# Nanobody mutations against a WG repeat-containing protein

The target is a WG repeat-containing protein from Flavobacterium gilvum.

Target sequence: MKKVFLLFVISLLSINSFGQEKTTLLKKLGWIYVRNMEGLIGFIDSKGKEVVPMKYANIDSFGEYKDDWARVENEQGLIGFIDSKGKEIVPTKYLRVYPFGEDKENWAKVMIKDELELYGYINLDGKEIVKPIYTKILVPK

Starting nanobody, numbered sequentially along the chain: DVQLQASGGGSVQAGGSLRLSCVASQNILSLFSMGWYRQVPGSQRERVALINKYIIKYAGSVEGRFTISRDNAKNSIYLQMNNLKPEDSAVYYCRAQTNRNYWGQGTQVTVSS

Folding the sequences together gives this model.
Amino acid sequence: MKKVFLLFVISLLSINSFGQEKTTLLKKLGWIYVRNMEGLIGFIDSKGKEVVPMKYANIDSFGEYKDDWARVENEQGLIGFIDSKGKEIVPTKYLRVYPFGEDKENWAKVMIKDELELYGYINLDGKEIVKPIYTKILVPK
Amino acid sequence: DVQLQASGGGSVQAGGSLRLSCVASQNILSLFSMGWYRQVPGSQRERVALINKYIIKYAGSVEGRFTISRDNAKNSIYLQMNNLKPEDSAVYYCRAQTNRNYWGQGTQVTVSS
Repeated sequence: MKKVFLLFVISLLSINSFGQEKTTLLKKLGWIYVRNMEGLIGFIDSKGKEVVPMKYANIDSFGEYKDDWARVENEQGLIGFIDSKGKEIVPTKYLRVYPFGEDKENWAKVMIKDELELYGYINLDGKEIVKPIYTKILVPK
Repeated sequence: DVQLQASGGGSVQAGGSLRLSCVASQNILSLFSMGWYRQVPGSQRERVALINKYIIKYAGSVEGRFTISRDNAKNSIYLQMNNLKPEDSAVYYCRAQTNRNYWGQGTQVTVSS
């Protein structure tokens, strides 16, 4: 029952297989999850060296969104991404990030909220190719 | 999923007091932390207060005036706001942390001079 509702991958045993793959990646990297007293989280490597600083309120599993990326959130609830090398590919600045390809191949819609919901896009490298300054965007099919 | 219901906002004159409440849908002892954040239009949410089993922490601008507390039996946290100033006017959000962030609906606080 849990398999369909929220996941971009539905109900099948492939969800379990995907989850095992993510766990295996962290094992292969040898990264150790760390959390400070304020609840900010990051990773150290097997030698104790910091590879992801403790500045995120949440770090999702690697590979759930795109490639080797892991979705991260800061304390304000803004979304970004890190890669499997610990590099921040997308800074934590968006209130929502949508899947790639929903509107246009190789683009992912992003949203910020000032007084209004403002939309833009990032590309496959995580670069902001359409600044989020538009209340509505219609991409021709 | 953790659902959070915040209440207790309103209008008050400068120097007054308000008490915010936030009720969680699950046992708050199972949450790593809870806190209060506030936001004015055009700005990011700012942390006002954090509470967990290790620490209580306040923004410098509210320290000495605001007190966060929790009631485990009621699955609730509170923010007692004393000596309110116009710059405390904002939408206040309750936050809970597990391996994810959860946010309540905002409650408006308006402090008139």

Every structure and every effect on binding described here comes from a computational prediction, and none has been measured.

## Lys57→Ser

Lys57→Ser, in the nanobody's CDR2, is predicted to impair binding relative to the starting design. Lys57 lies against target Glu38 and forms a salt bridge with it. Serine has neither the reach nor the charge to do so, which may be why the model cannot place the variant with confidence. The starting design remains the incumbent.

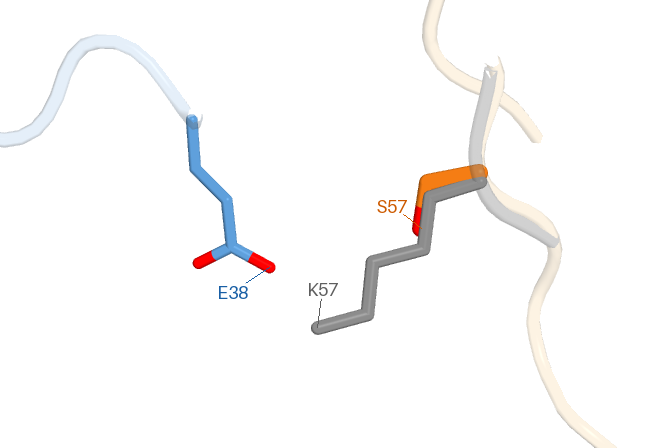
Lys57→Ser beside target Glu38, overlaid on the earlier pose, with the old side chain gray, the new one orange and the target blue. Throughout, dashed lines are the polar contacts of just the one model drawn; only those that persist from model to model count as bonds in the text.

## Gln97→Leu and Thr98→Leu

With Gln97→Leu and Thr98→Leu in CDR3, the design ranks better and becomes the incumbent. Gln97 hydrogen-bonds to the backbone of target Gly39 and Ala57, whereas Leu97 rests against both, suggesting that these small residues suit a nonpolar partner. Thr98 has no consistent contact, and Leu98 only grazes target Arg35. Binder Phe32 also gains contact with target Glu38. The share of each mutation is unknown.

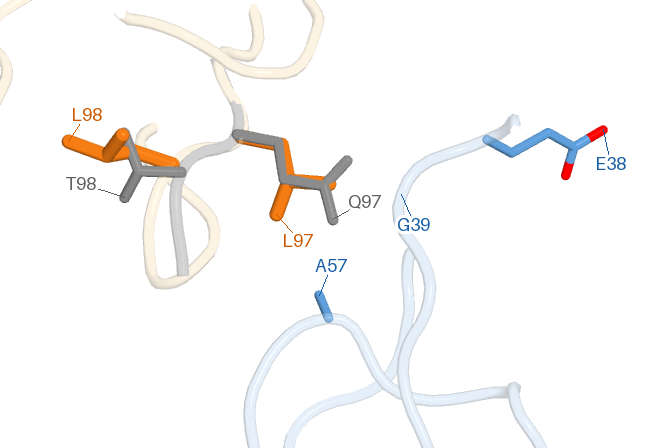
Gln97→Leu and Thr98→Leu with target Glu38, Gly39 and Ala57, the old binder overlaid on the new pose.

## Asn101→Tyr

Asn101→Tyr in CDR3 makes the nanobody far less likely to bind, by the model, and is dropped. Asn101 sits against target Glu73 and hydrogen-bonds both to it and to the backbone of target Asn74. A bulky aromatic ring probably cannot reproduce these short polar links, and the variant has no reliable predicted placement.

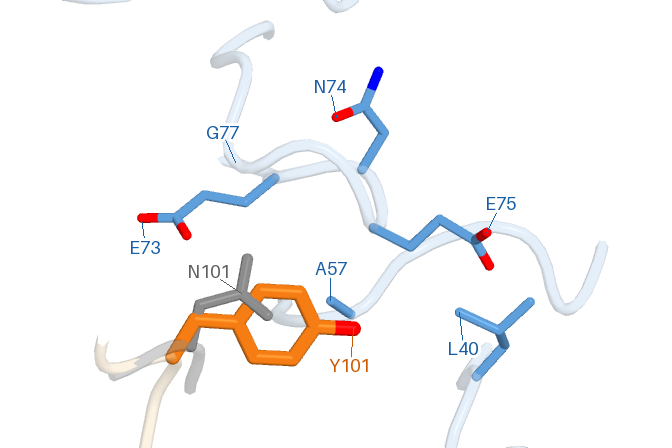
Asn101→Tyr among target Ala57, Glu73, Asn74 and Glu75.

## Phe32→Val and Arg95→Val

Phe32→Val in CDR1 and Arg95→Val in CDR3 together rank far worse than the incumbent. Phe32 covers target Arg35, Glu38 and Gly39, while Arg95 brushes target Leu40, Ala57 and Glu75. The valines shorten both side chains and remove a positive charge near an acidic residue. Either loss could matter, but the variant's position is too uncertain to tell.

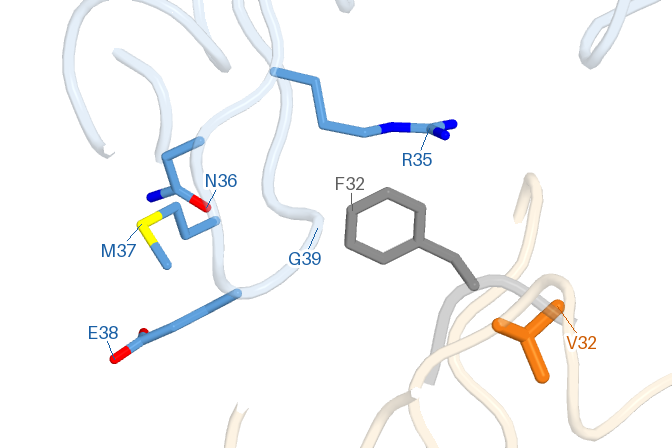
Phe32→Val overlaid on the earlier pose, beside target Arg35 through Gly39.

## Lys57→Arg and Arg100→Thr

Combining Lys57→Arg with Arg100→Thr in CDR3 is predicted to destabilize the complex greatly, so the incumbent stays. Lys57 pairs with target Glu38 and Arg100 leans on target Asn58; once they are replaced, no dependable arrangement emerges. Arginine preserves the charge at position 57, so its different shape, the loss of Arg100, or both may be responsible.

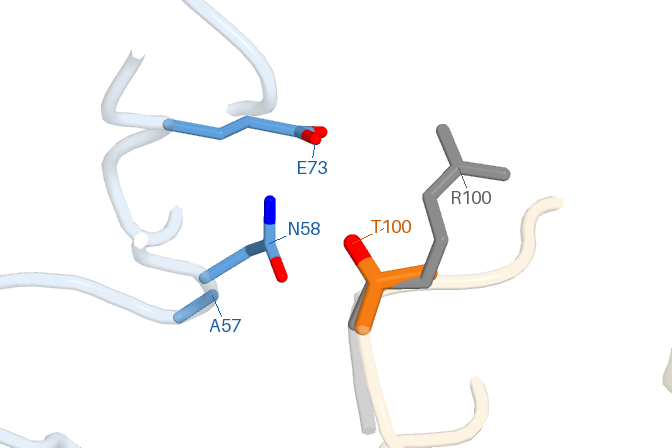
Arg100→Thr overlaid on the earlier pose, with target Ala57, Asn58 and Glu73.

## Ile55→Thr and Arg95→Val

Ile55→Thr in CDR2, paired with Arg95→Val, ranks far worse and is discarded. Ile55 provides a nonpolar surface for target Met37 and Glu38, which the smaller, polar threonine may supply poorly. The model again cannot settle on a binding mode. Arg95→Val has now appeared in two large setbacks, which casts suspicion on it despite the arginine's light contacts, though neither step isolates it.

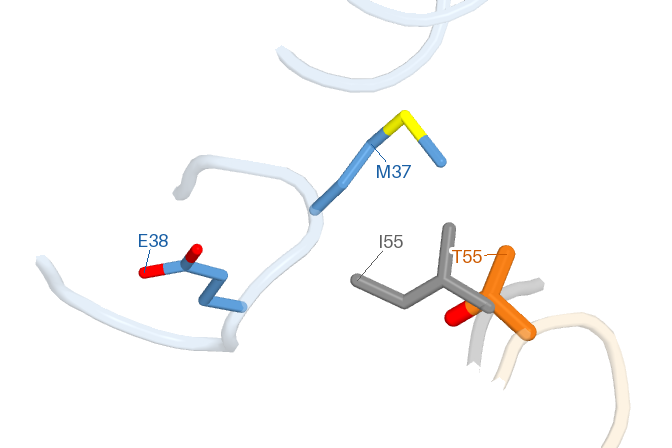
Ile55→Thr overlaid on the earlier pose, next to target Met37 and Glu38.

## Asn52→His and Asn99→Asp

Asn52→His in CDR2 with Asn99→Asp in CDR3 is predicted to impair binding severely, and neither is kept. Asn52 hydrogen-bonds to the backbone of target Met37, and Asn99 skims target Ala57 and Asn58. Histidine may not fit the geometry of that bond, and aspartate adds negative charge facing an acidic site. The variant's placement is too doubtful to confirm either idea.

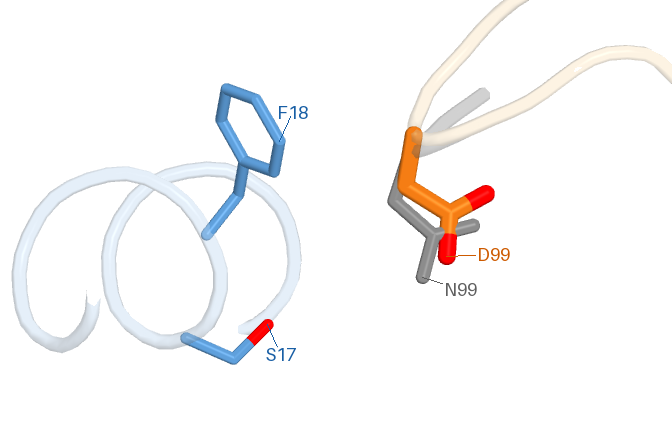
Asn99→Asp shown with target Ser17 and Phe18.

## Phe32→Tyr, Arg95→Trp and Asn101→Tyr

The variant carrying Phe32→Tyr, Arg95→Trp and Asn101→Tyr ranks far below the incumbent. It has no trustworthy pose from which to read new contacts. Asn101→Tyr is a large setback by itself, so disrupted bonds to target Glu73 and Asn74 could suffice as an explanation. Little can be concluded about the other two mutations.

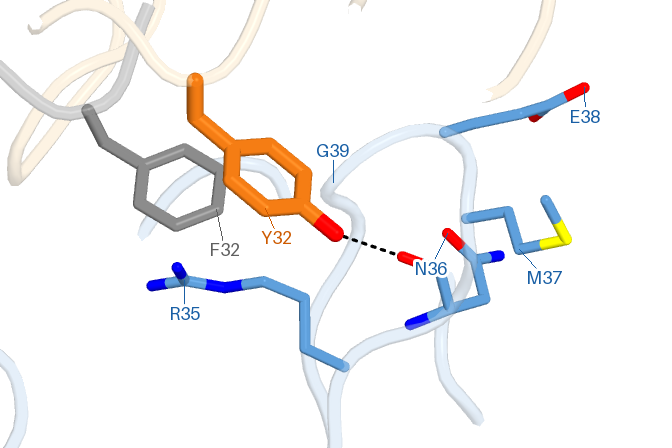
Phe32→Tyr beside target Arg35 through Gly39.

## Phe32→Leu

Phe32→Leu alone is predicted to improve binding, giving a new incumbent. Phenylalanine touches target Arg35, Glu38 and Gly39, while leucine retains only Arg35, so the contacts do not explain the gain. A medium-sized aliphatic side chain may simply fit more comfortably. Valine and tyrosine, tried only alongside other mutations, offer no clean comparison.

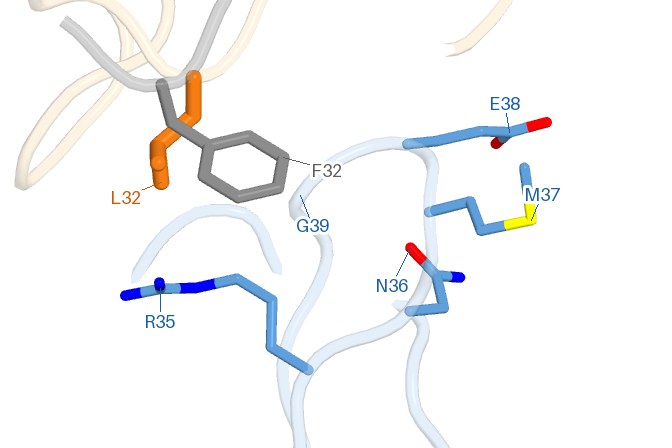
Phe32→Leu with target Arg35, Asn36, Met37, Glu38 and Gly39.

## Ser33→Ala and Asn101→Gln

Ser33→Ala in CDR1 plus Asn101→Gln leaves the design less likely to bind, by the model, and the incumbent stands. Position 33 stays at the fringe of target Glu38. Gln101 preserves the hydrogen bonds to target Glu73 and the Asn74 backbone, and adds contact with target Ala57 and Glu75. The extra contact does not rescue the pair, perhaps because the longer side chain makes those bonds less comfortably.

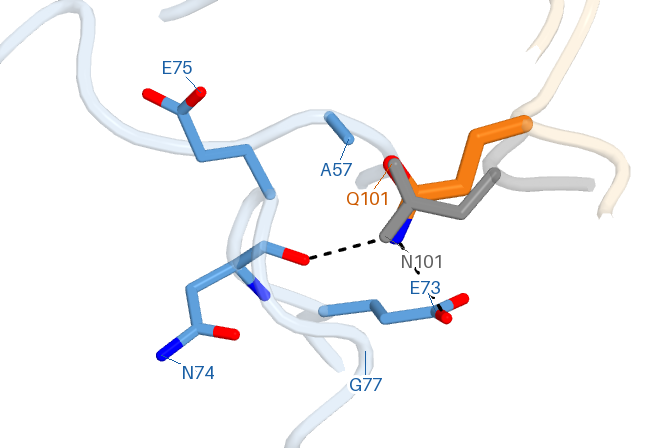
Asn101→Gln among target Ala57, Glu73, Asn74 and Glu75.

## Ser33→Ala, Asn99→Phe and Asn101→Gln

Ser33→Ala, Asn99→Phe and Asn101→Gln together are predicted to destabilize the complex sharply and are set aside. Ala33 remains marginal and Gln101 keeps the hydrogen bonds, but binder Trp103 loses its contact with target Gln76. Binder Phe99 and Tyr54 now meet target Phe18 and Phe8, respectively. Both target residues lie in the hydrophobic N-terminal stretch, outside the main site, which hints at a rearranged complex.

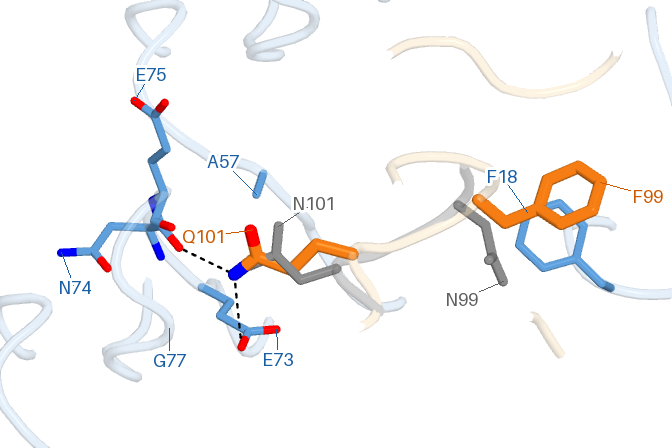
Asn101→Gln and Asn99→Phe with target Phe18, Ala57, Glu73 and Asn74, the old binder overlaid on the new pose.

## Leu29→Ser, Ile55→Leu and Asn99→Phe

With Leu29→Ser in CDR1, Ile55→Leu and Asn99→Phe, the design ranks better, and all three carry forward. Position 29 has no regular target contact before or after. Leu55 takes over isoleucine's nonpolar contact with target Met37, and Phe99 only brushes target Arg35, Ala57 and Asn58. Binder Asn101 loses its packing against target Glu73 but keeps the hydrogen bond. Nothing in these contacts clearly accounts for the gain or singles out one mutation.

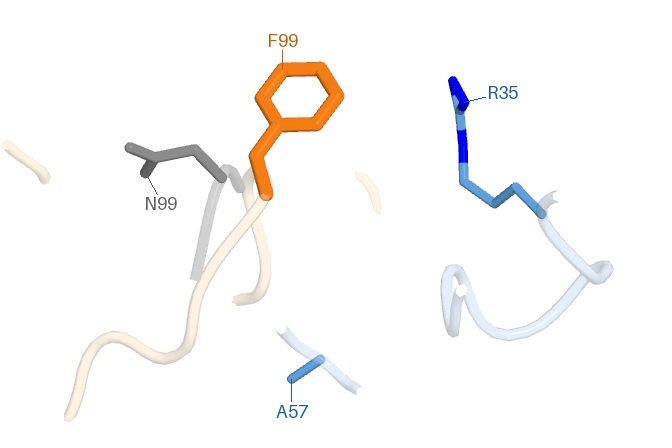
Asn99→Phe near target Arg35 and Ala57.

## Ser33→Ala and Asn101→Gln on the Phe99 background

Applied to the new incumbent, Ser33→Ala and Asn101→Gln are again predicted to impair binding and are not retained. Ala33 still grazes target Glu38, and Gln101 maintains the bonds to target Glu73 and Asn74. Gln101 also reaches target Ala57, while binder Leu97 loses contact with it. The longer amide may therefore compete with the leucine for space.

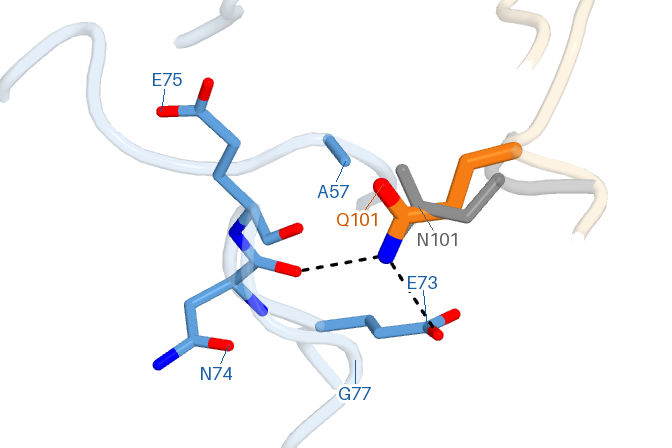
Asn101→Gln with target Ala57, Glu73 and Asn74, the old binder overlaid on the new pose.

## Ser33→Ala and Lys53→Glu

Ser33→Ala with Lys53→Glu in CDR2 is predicted to stabilize the complex, and the pair joins the incumbent. Position 33 remains in faint contact with target Glu38, and neither residue at 53 engages the target consistently. Binder Lys57, however, now nestles against target Glu38, so the benefit may be indirect. That Ala33 is tolerated here points toward Asn101→Gln as the liability in their earlier pairings.

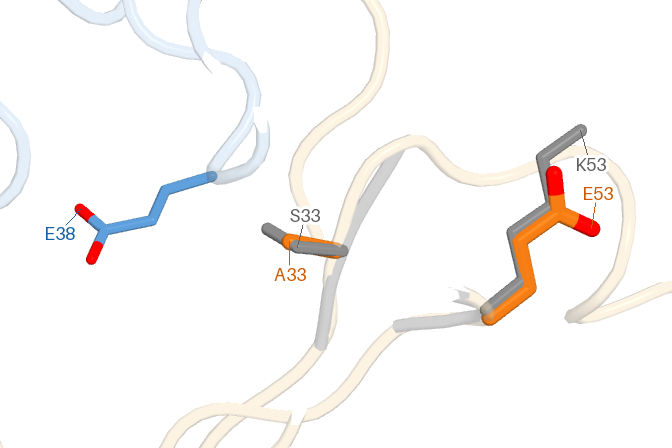
Ser33→Ala and Lys53→Glu with target Glu38, the old binder overlaid on the new pose.

## Ala33→Pro and Phe99→Trp

Ala33→Pro and Phe99→Trp make binding far less likely, by the model, leaving the incumbent in place. Pro33 presses more closely on target Glu38, while Trp99 stays at the edge of target Ala57 and Asn58. Packing is lost between binder Leu32 and target Arg35, and between binder Lys57 and target Glu38. Proline may distort CDR1 or crowd the glutamate, although the tryptophan could also contribute.

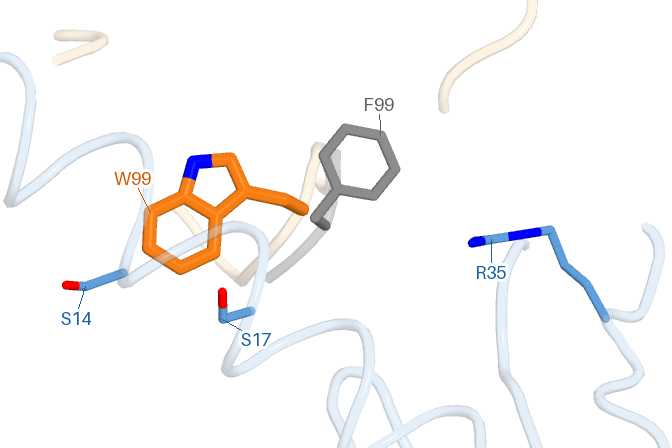
Phe99→Trp shown with target Ser14, Ser17 and Arg35.

## The resulting design

The best design carries Leu29→Ser, Phe32→Leu, Ser33→Ala, Lys53→Glu, Ile55→Leu, Gln97→Leu, Thr98→Leu and Asn99→Phe. It ranks far better than the start, though its predicted interface is only moderately confident.

Final sequence: DVQLQASGGGSVQAGGSLRLSCVASQNISSLLAMGWYRQVPGSQRERVALINEYLIKYAGSVEGRFTISRDNAKNSIYLQMNNLKPEDSAVYYCRALLFRNYWGQGTQVTVSS

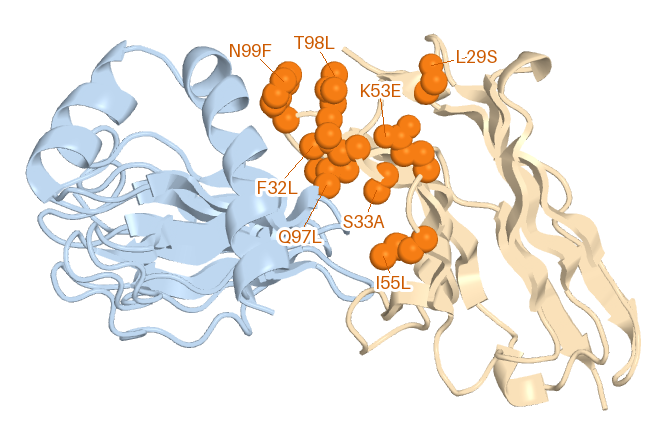
The whole final complex, with the target pale blue, the binder pale orange and the side chains that differ from the start as orange spheres.

## What this target wants from a binder

The predictions favor positive or compact polar side chains opposite the target's glutamates. Binder Lys57 pairs with target Glu38, and binder Asn101 bonds to target Glu73 and the Asn74 backbone; single mutations support keeping both. Binder Asn52 bonds to the backbone of target Met37, while binder Arg95 and Arg100 meet target Glu75 and Asn58, though these three are tested only in combinations.

Around these polar contacts, the model favors medium-sized nonpolar side chains: binder Leu32 on target Arg35 and Gly39, binder Leu55 with Tyr54 on target Met37, and binder Leu97 on target Gly39 and Ala57.

The unmutated framework also carries much of the modelled interface. Its Arg47 forms salt bridges with target Glu38 and Glu75, its Tyr37 hydrogen-bonds to target Glu75, and its Arg45 and Trp103 lie against target Gln76.

In the binder, the predictions argue against serine at 57 and tyrosine at 101 and, less directly, against glutamine at 101, valine at 95 and proline at 33. They do not consistently reward added contacts, and the designs they favor keep the salt bridges and the hydrogen bonds of Asn52 and Asn101.